# Fitting a nanobody to a DUF2283 protein

How does a binder grip a surface that mixes charge, grease and backbone? The site on this DUF2283 domain-containing protein from Planctomycetota is built largely from strands. Acidic and basic side chains lie among aliphatic and aromatic ones, and any polar group that a binder covers needs a partner to replace the water it loses.

Target sequence: MKTIKILEKKENLDWDYDEDADVLYISIGEPTKAVSVDVGEGVIVRYSEEKGEVVGLTIIGVKEKTLSAIREKS

Starting nanobody: QVQLVESGGGLVQAGGSLRLSCAVSGRTDDIEVMGWFRQAPGKEREFVATIWWNSDTTLYADSVKGRFTISRDTAKNMVFLQMNSLKIEDTALYYCAVASDLKILLKNPGGRQVYWGQGTQVTVSS

In silico complex, binder last:
Amino acid sequence: MKTIKILEKKENLDWDYDEDADVLYISIGEPTKAVSVDVGEGVIVRYSEEKGEVVGLTIIGVKEKTLSAIREKS
Amino acid sequence: QVQLVESGGGLVQAGGSLRLSCAVSGRTDDIEVMGWFRQAPGKEREFVATIWWNSDTTLYADSVKGRFTISRDTAKNMVFLQMNSLKIEDTALYYCAVASDLKILLKNPGGRQVYWGQGTQVTVSS
Repeated sequence: MKTIKILEKKENLDWDYDEDADVLYISIGEPTKAVSVDVGEGVIVRYSEEKGEVVGLTIIGVKEKTLSAIREKS
Repeated sequence: QVQLVESGGGLVQAGGSLRLSCAVSGRTDDIEVMGWFRQAPGKEREFVATIWWNSDTTLYADSVKGRFTISRDTAKNMVFLQMNSLKIEDTALYYCAVASDLKILLKNPGGRQVYWGQGTQVTVSS
């Protein structure tokens, strides 16, 4: 089994937020082919099988999660 | 090649319910997300709901939250949209679509990486 690299690469970090869908896309490194791995709580990891590393994150419900968390603290 | 066939559209009174089906066939190895979109006359196509093929994770447009439910049957390669508490504003041509990634499906829907059905009409009357 390959050693899986998680968030070790700091190059070409980019993000894109889709306000209508409330989805945050985070890209790590150069664009590459990847598969999606659902890690729960609306977080989807984009994993490159070829490179053995995480190359992106998709976070569903960013605004909703943030508002809910803030309100629980009050 | 991937082919999508929607069914289940029709005429329904406001407050009613309708269930849409989408049969997916062909080469589906790379498909990871499926969704429903709709287009009313004179308006741009808008996302309605998406679901991951190998997960229960779903995403809904604000306008349909609590009223619509997306689901799938992976054994039959089918995607469904249960529409409850229908409003006149829900009148539209409803499309099933699939892609290899959520960003492709939602932000690049016109690209060759997204496969579309031909649509099924939903008409909600008062």

None of these binders has been made or assayed; all structures and binding effects are computed. Residues are numbered sequentially along each chain, without an antibody numbering scheme. Every edit is to the binder, and each mutant is built on and compared with the baseline, the best design so far.

## L106R

Problem: What would you expect L106R, in CDR3, to do to binding?

Solution: It is predicted to strengthen it. Leucine only grazes target D18, A21 and Y25, whereas arginine forms a salt bridge with D18. That pairing apparently outweighs losses elsewhere, including the bridge from binder K103 to target D16. R106 joins the baseline.

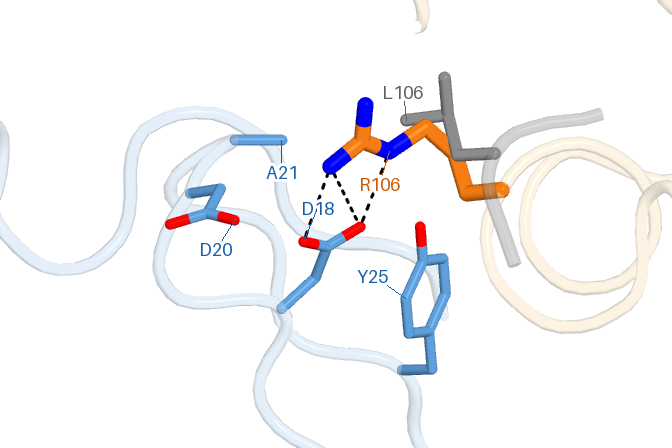
L106R near target D18, D20, A21 and Y25, with the old side chain gray, the new one orange and target residues blue. Only one of the repeated predictions is pictured each time, with dashes for its possible hydrogen bonds; the description keeps to bonds found in a majority of the models.

## L59M

Problem: Does the CDR2 mutant L59M retain less affinity than the baseline?

Solution: Yes, it is predicted to retain less. Leucine rests against target A21 and V23; methionine keeps V23 but trades A21 for I60. A branched, less flexible side chain may fit this hydrophobic patch better. L59 stays.

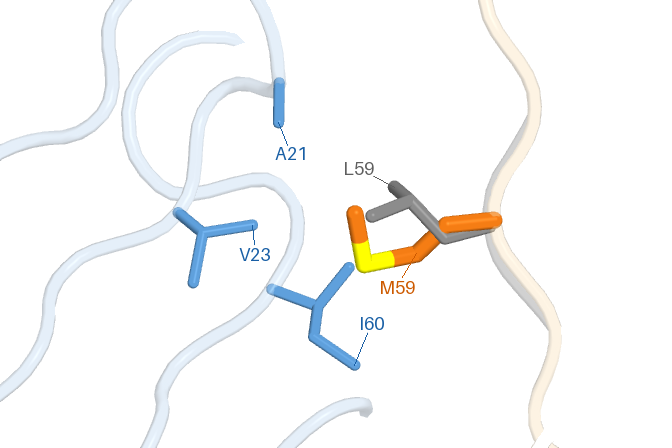
L59M beside target A21, V23 and I60.

## W52Y and W53R

Problem: After W52Y and W53R in CDR2, does the binder attach better?

Solution: Yes, it attaches better in the model. W52 lies against target I44 and I60, while the smaller Y52 meets I44 and S36. Position 53 makes no lasting contact with either side chain. Tyrosine may suit this partly polar surface, but neither edit can be credited separately. Both are carried forward.

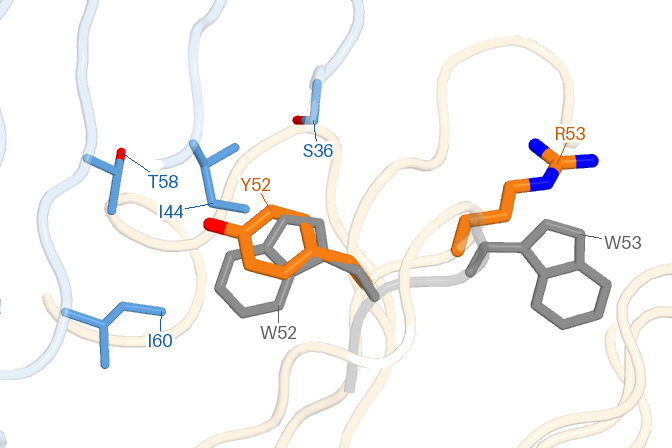
W52Y and W53R, with target S36, I44, T58 and I60.

## E32Q and K107R

Problem: Is E32Q in CDR1, together with K107R in CDR3, an upgrade?

Solution: No, more of a predicted sidegrade. Q32 keeps glutamate's contact with target V35 and its hydrogen bond to the S36 backbone. R107 keeps lysine's salt bridge with target D16, gives up Y25 and adds a hydrogen bond to the Y17 backbone. The main polar links survive, which may explain the tie. Neither edit is kept.

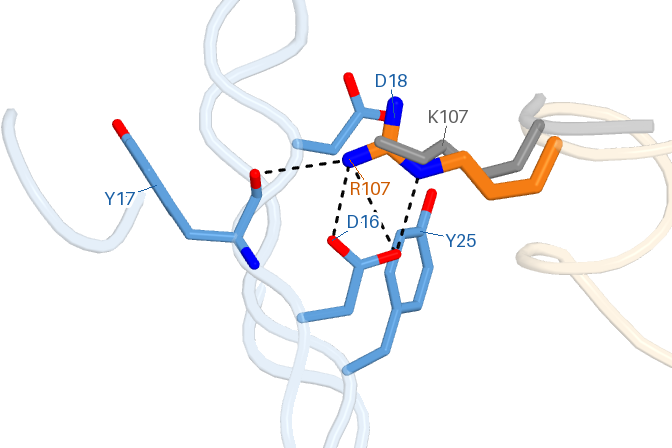
K107R among target D16, Y17, D18 and Y25.

## K103L

Problem: What, if anything, should K103L in CDR3 do to binding strength?

Solution: It is expected to weaken it. Lysine lies along target D16 and Y25, while leucine reaches only Y25, and binder K107 loses its own contact with that ring. Although K103 forms no salt bridge in the baseline, its positive charge may suit the acidic surroundings. K103 stays.

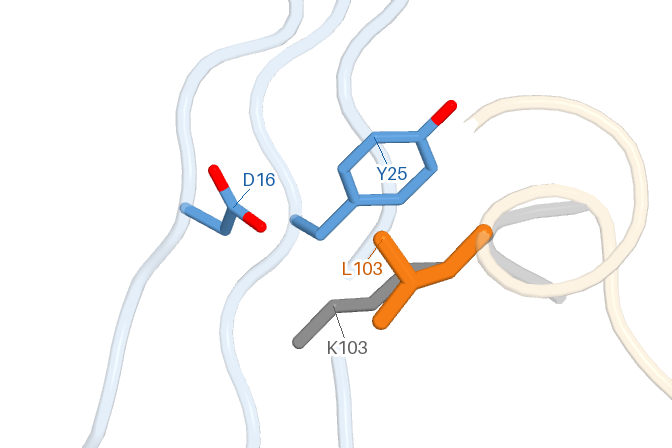
K103L next to target D16 and Y25.

## E32W

Problem: Does E32W, in CDR1, leave the binder with less affinity?

Solution: No, predicted affinity is about the same. Tryptophan still covers target V35 and S36, and its hydrogen bond goes to the backbone of A34 in place of S36. Meanwhile binder D29 takes over from D30 in the salt bridge with target K33. These exchanges seem to balance, and E32 stays.

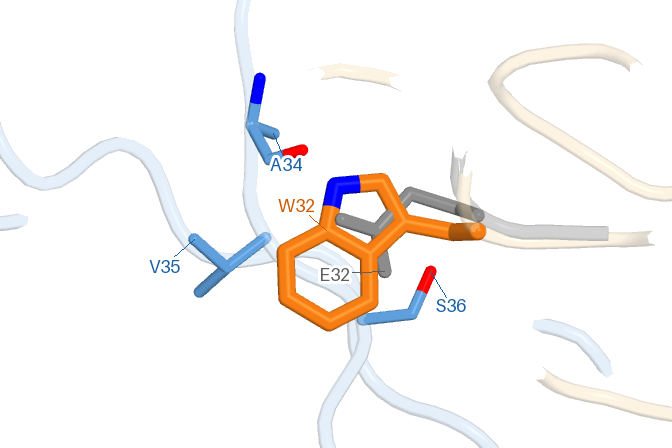
E32W alongside target A34, V35 and S36.

## D29Y

Problem: Does the binder attach better after D29Y in CDR1?

Solution: No, it is modelled to attach about as before. Aspartate has no persistent partner on the target, and tyrosine merely brushes K33. The position is probably too peripheral for a ring to add much. The baseline is unchanged.

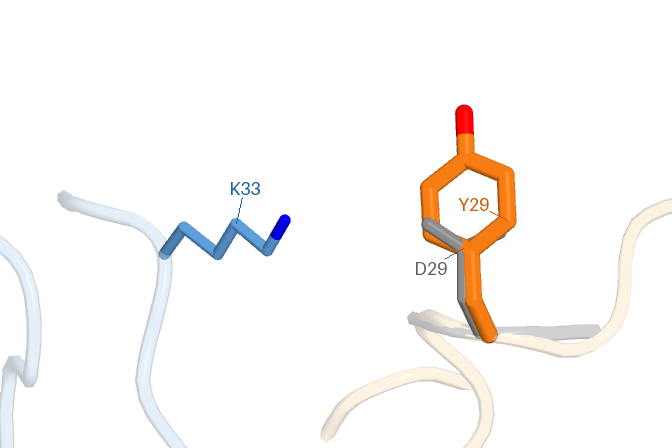
D29Y near target K33.

## S100N

Problem: Is S100N, in CDR3, an upgrade?

Solution: Yes, a predicted upgrade. Serine makes no stable contact with the target. Asparagine touches target K33, hydrogen-bonds to the A34 backbone, and bonds to R46 through both its side chain and its own backbone. The longer amide, both donor and acceptor, plausibly reaches partners that serine cannot. Binder K103 loses contact with target D16, but N100 enters the baseline.

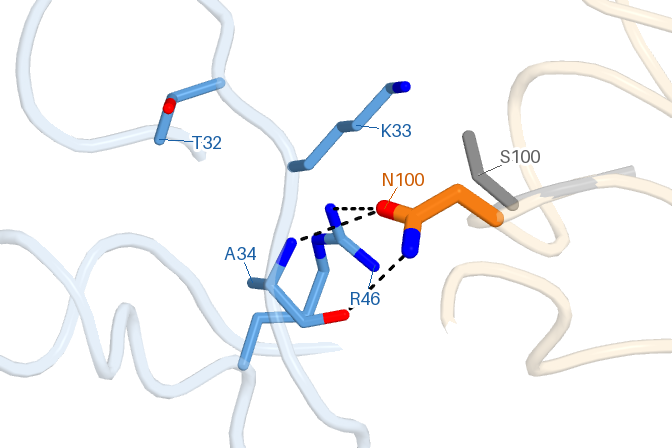
S100N with target T32, K33, A34 and R46.

## S55Y

Problem: How would you expect S55Y in CDR2 to affect binding?

Solution: Probably hardly at all, by prediction. Serine hydrogen-bonds to target D38; tyrosine gives up that bond and lies across V37 and D38. The broader contact may offset the lost bond. S55 stays.

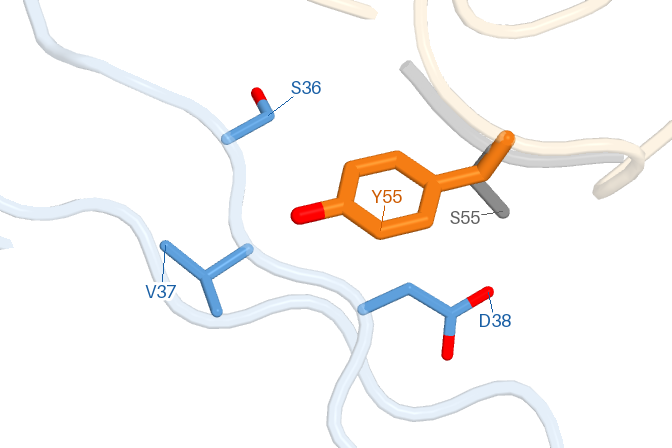
S55Y beside target S36, V37 and D38.

## T57M

Problem: Does the CDR2 mutant T57M hold less affinity than the baseline?

Solution: No, its computed affinity is much the same. Threonine's hydrogen bond to target D38 gives way to methionine's contacts with G42, I44 and I60. Nonpolar contact again seems a fair trade for a bond to D38. T57 stays.

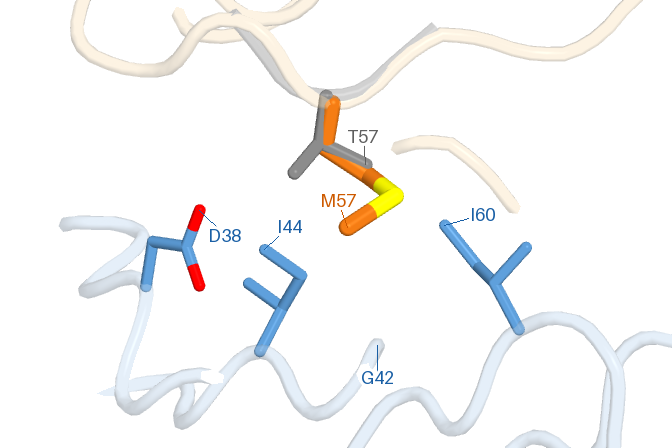
T57M among target D38, G42, I44 and I60.

## R106I

Problem: With R106I in CDR3, does the binder attach better than before?

Solution: No, it is predicted to attach less well. The salt bridge with target D18 disappears, and isoleucine only skims D18 and Y25. Like the original leucine, it offers the carboxylate no partner, which likely explains the drop. R106 stays.

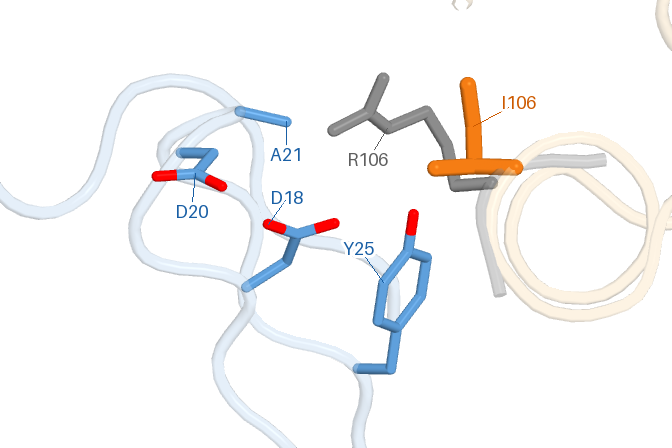
R106I near target D18, D20, A21 and Y25.

## D30I and E32L

Problem: Are D30I and E32L, together in CDR1, an upgrade?

Solution: No, a large predicted downgrade. D30 forms a salt bridge with target K33, whereas I30 finds no regular partner. L32 still touches target V35 but loses glutamate's hydrogen bond to the S36 backbone. Binder N100 also lets go of target K33 and A34. Removing polar groups appears to loosen this whole region, though the blame cannot be divided between the edits. Both are dropped.

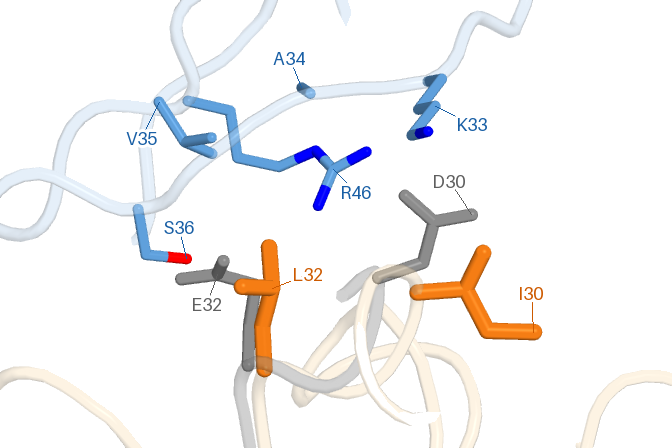
D30I and E32L, with target K33, A34, V35, S36 and R46.

## Y52W and D101G

Problem: What should Y52W in CDR2, combined with D101G in CDR3, do to binding?

Solution: They are predicted to weaken it greatly. In the baseline, Y52 meets target S36 and I44, and D101 forms a salt bridge with target R46. The mutant cannot be placed reliably on the target, so its contacts are unknown. Earlier designs accommodate W52, which casts suspicion on glycine, with its missing charge and added flexibility, but D101G is not tried alone. Neither edit is kept.

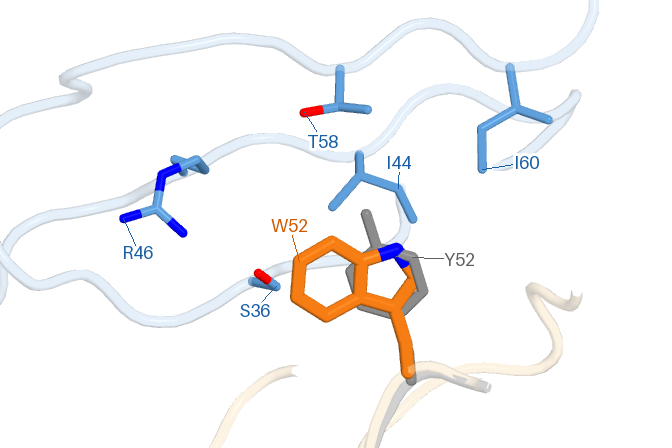
Y52W, with the mutant laid onto the earlier design's pose, near target S36, I44, R46, T58 and I60.

## K107Q

Problem: Does the CDR3 mutant K107Q retain less affinity?

Solution: No, it is expected to retain about the same. Glutamine replaces the salt bridge to target D16 with a hydrogen bond and leans on Y25, while binder L102 picks up target I60. A neutral donor seems sufficient here. K107 stays.

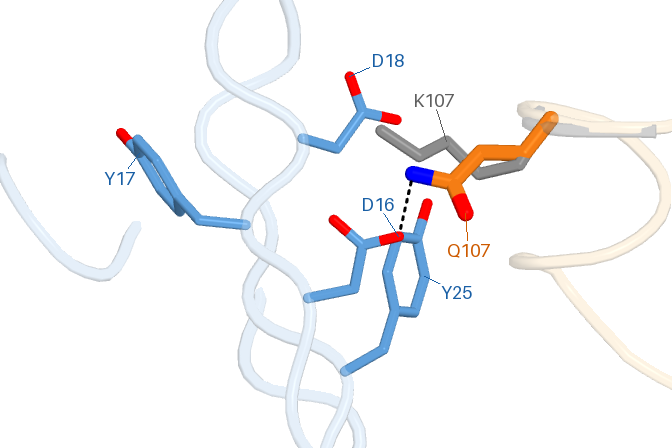
K107Q among target D16, Y17, D18 and Y25.

## L102Y

Problem: Does L102Y, in CDR3, make the binder attach better?

Solution: No, it attaches far less well in the model. Leucine sits against target Y25, and tyrosine extends that contact to V23 and T58. However, binder L59 loses target V23, and binder D101 loses its salt bridge with target R46. The bulky ring probably displaces its neighbours, costing more than it adds. L102 stays.

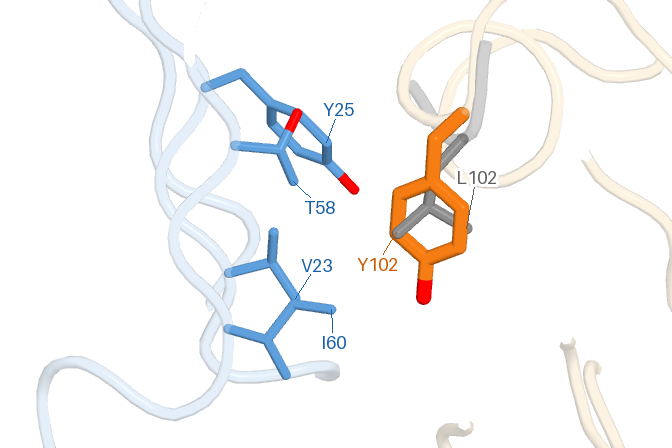
L102Y with target V23, Y25, T58 and I60.

## R106K

Problem: Is R106K, in CDR3, an upgrade?

Solution: No, a predicted downgrade. Both side chains form a salt bridge with target D18, so the contacts do not explain the difference. Arginine's longer reach and flat guanidinium group may engage the carboxylate better. R106 stays.

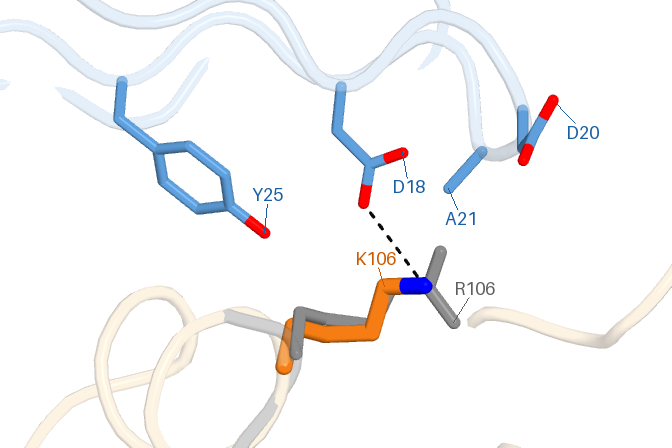
R106K near target D18, D20, A21 and Y25.

## The final design

The best design carries W52Y, W53R, S100N and L106R. It is predicted to bind far better than the starting nanobody, and its interface is modelled with confidence.

Final sequence: QVQLVESGGGLVQAGGSLRLSCAVSGRTDDIEVMGWFRQAPGKEREFVATIYRNSDTTLYADSVKGRFTISRDTAKNMVFLQMNSLKIEDTALYYCAVANDLKILRKNPGGRQVYWGQGTQVTVSS

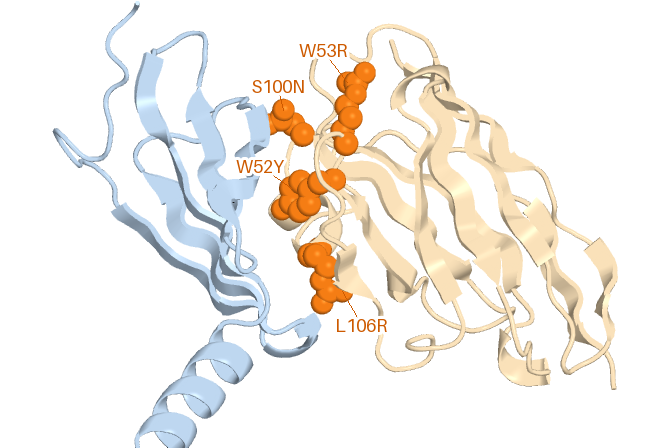
The whole final complex, with the target pale blue, the binder pale orange and side chains that differ from the start as orange spheres.

## What this target wants

The predictions favor specific polar partners from CDR3: arginine at 106 for target D18, asparagine at 100 for target R46 and the A34 backbone, and probably aspartate at 101 for R46. They favor lysine over leucine at 103, while 107 accepts a charged or neutral donor to target D16.

On the hydrophobic patch, they favor leucine at binder 59 against target A21 and V23, and at 102 against target Y25. Tyrosine at 52, meeting target S36 and I44, is favored as a pair with R53. In CDR1, the results suggest keeping an acid near target K33 and a side chain at 32 that can hydrogen-bond to the target backbone. Binder positions 29, 55 and 57 tolerate the larger residues tried, without gain.

The predictions argue against aliphatic residues or even lysine at 106, methionine at 59, a bulky ring at 102, making 30 and 32 both aliphatic, and combining Y52W with D101G. Extra contact is a poor bargain when it disrupts the polar links around it.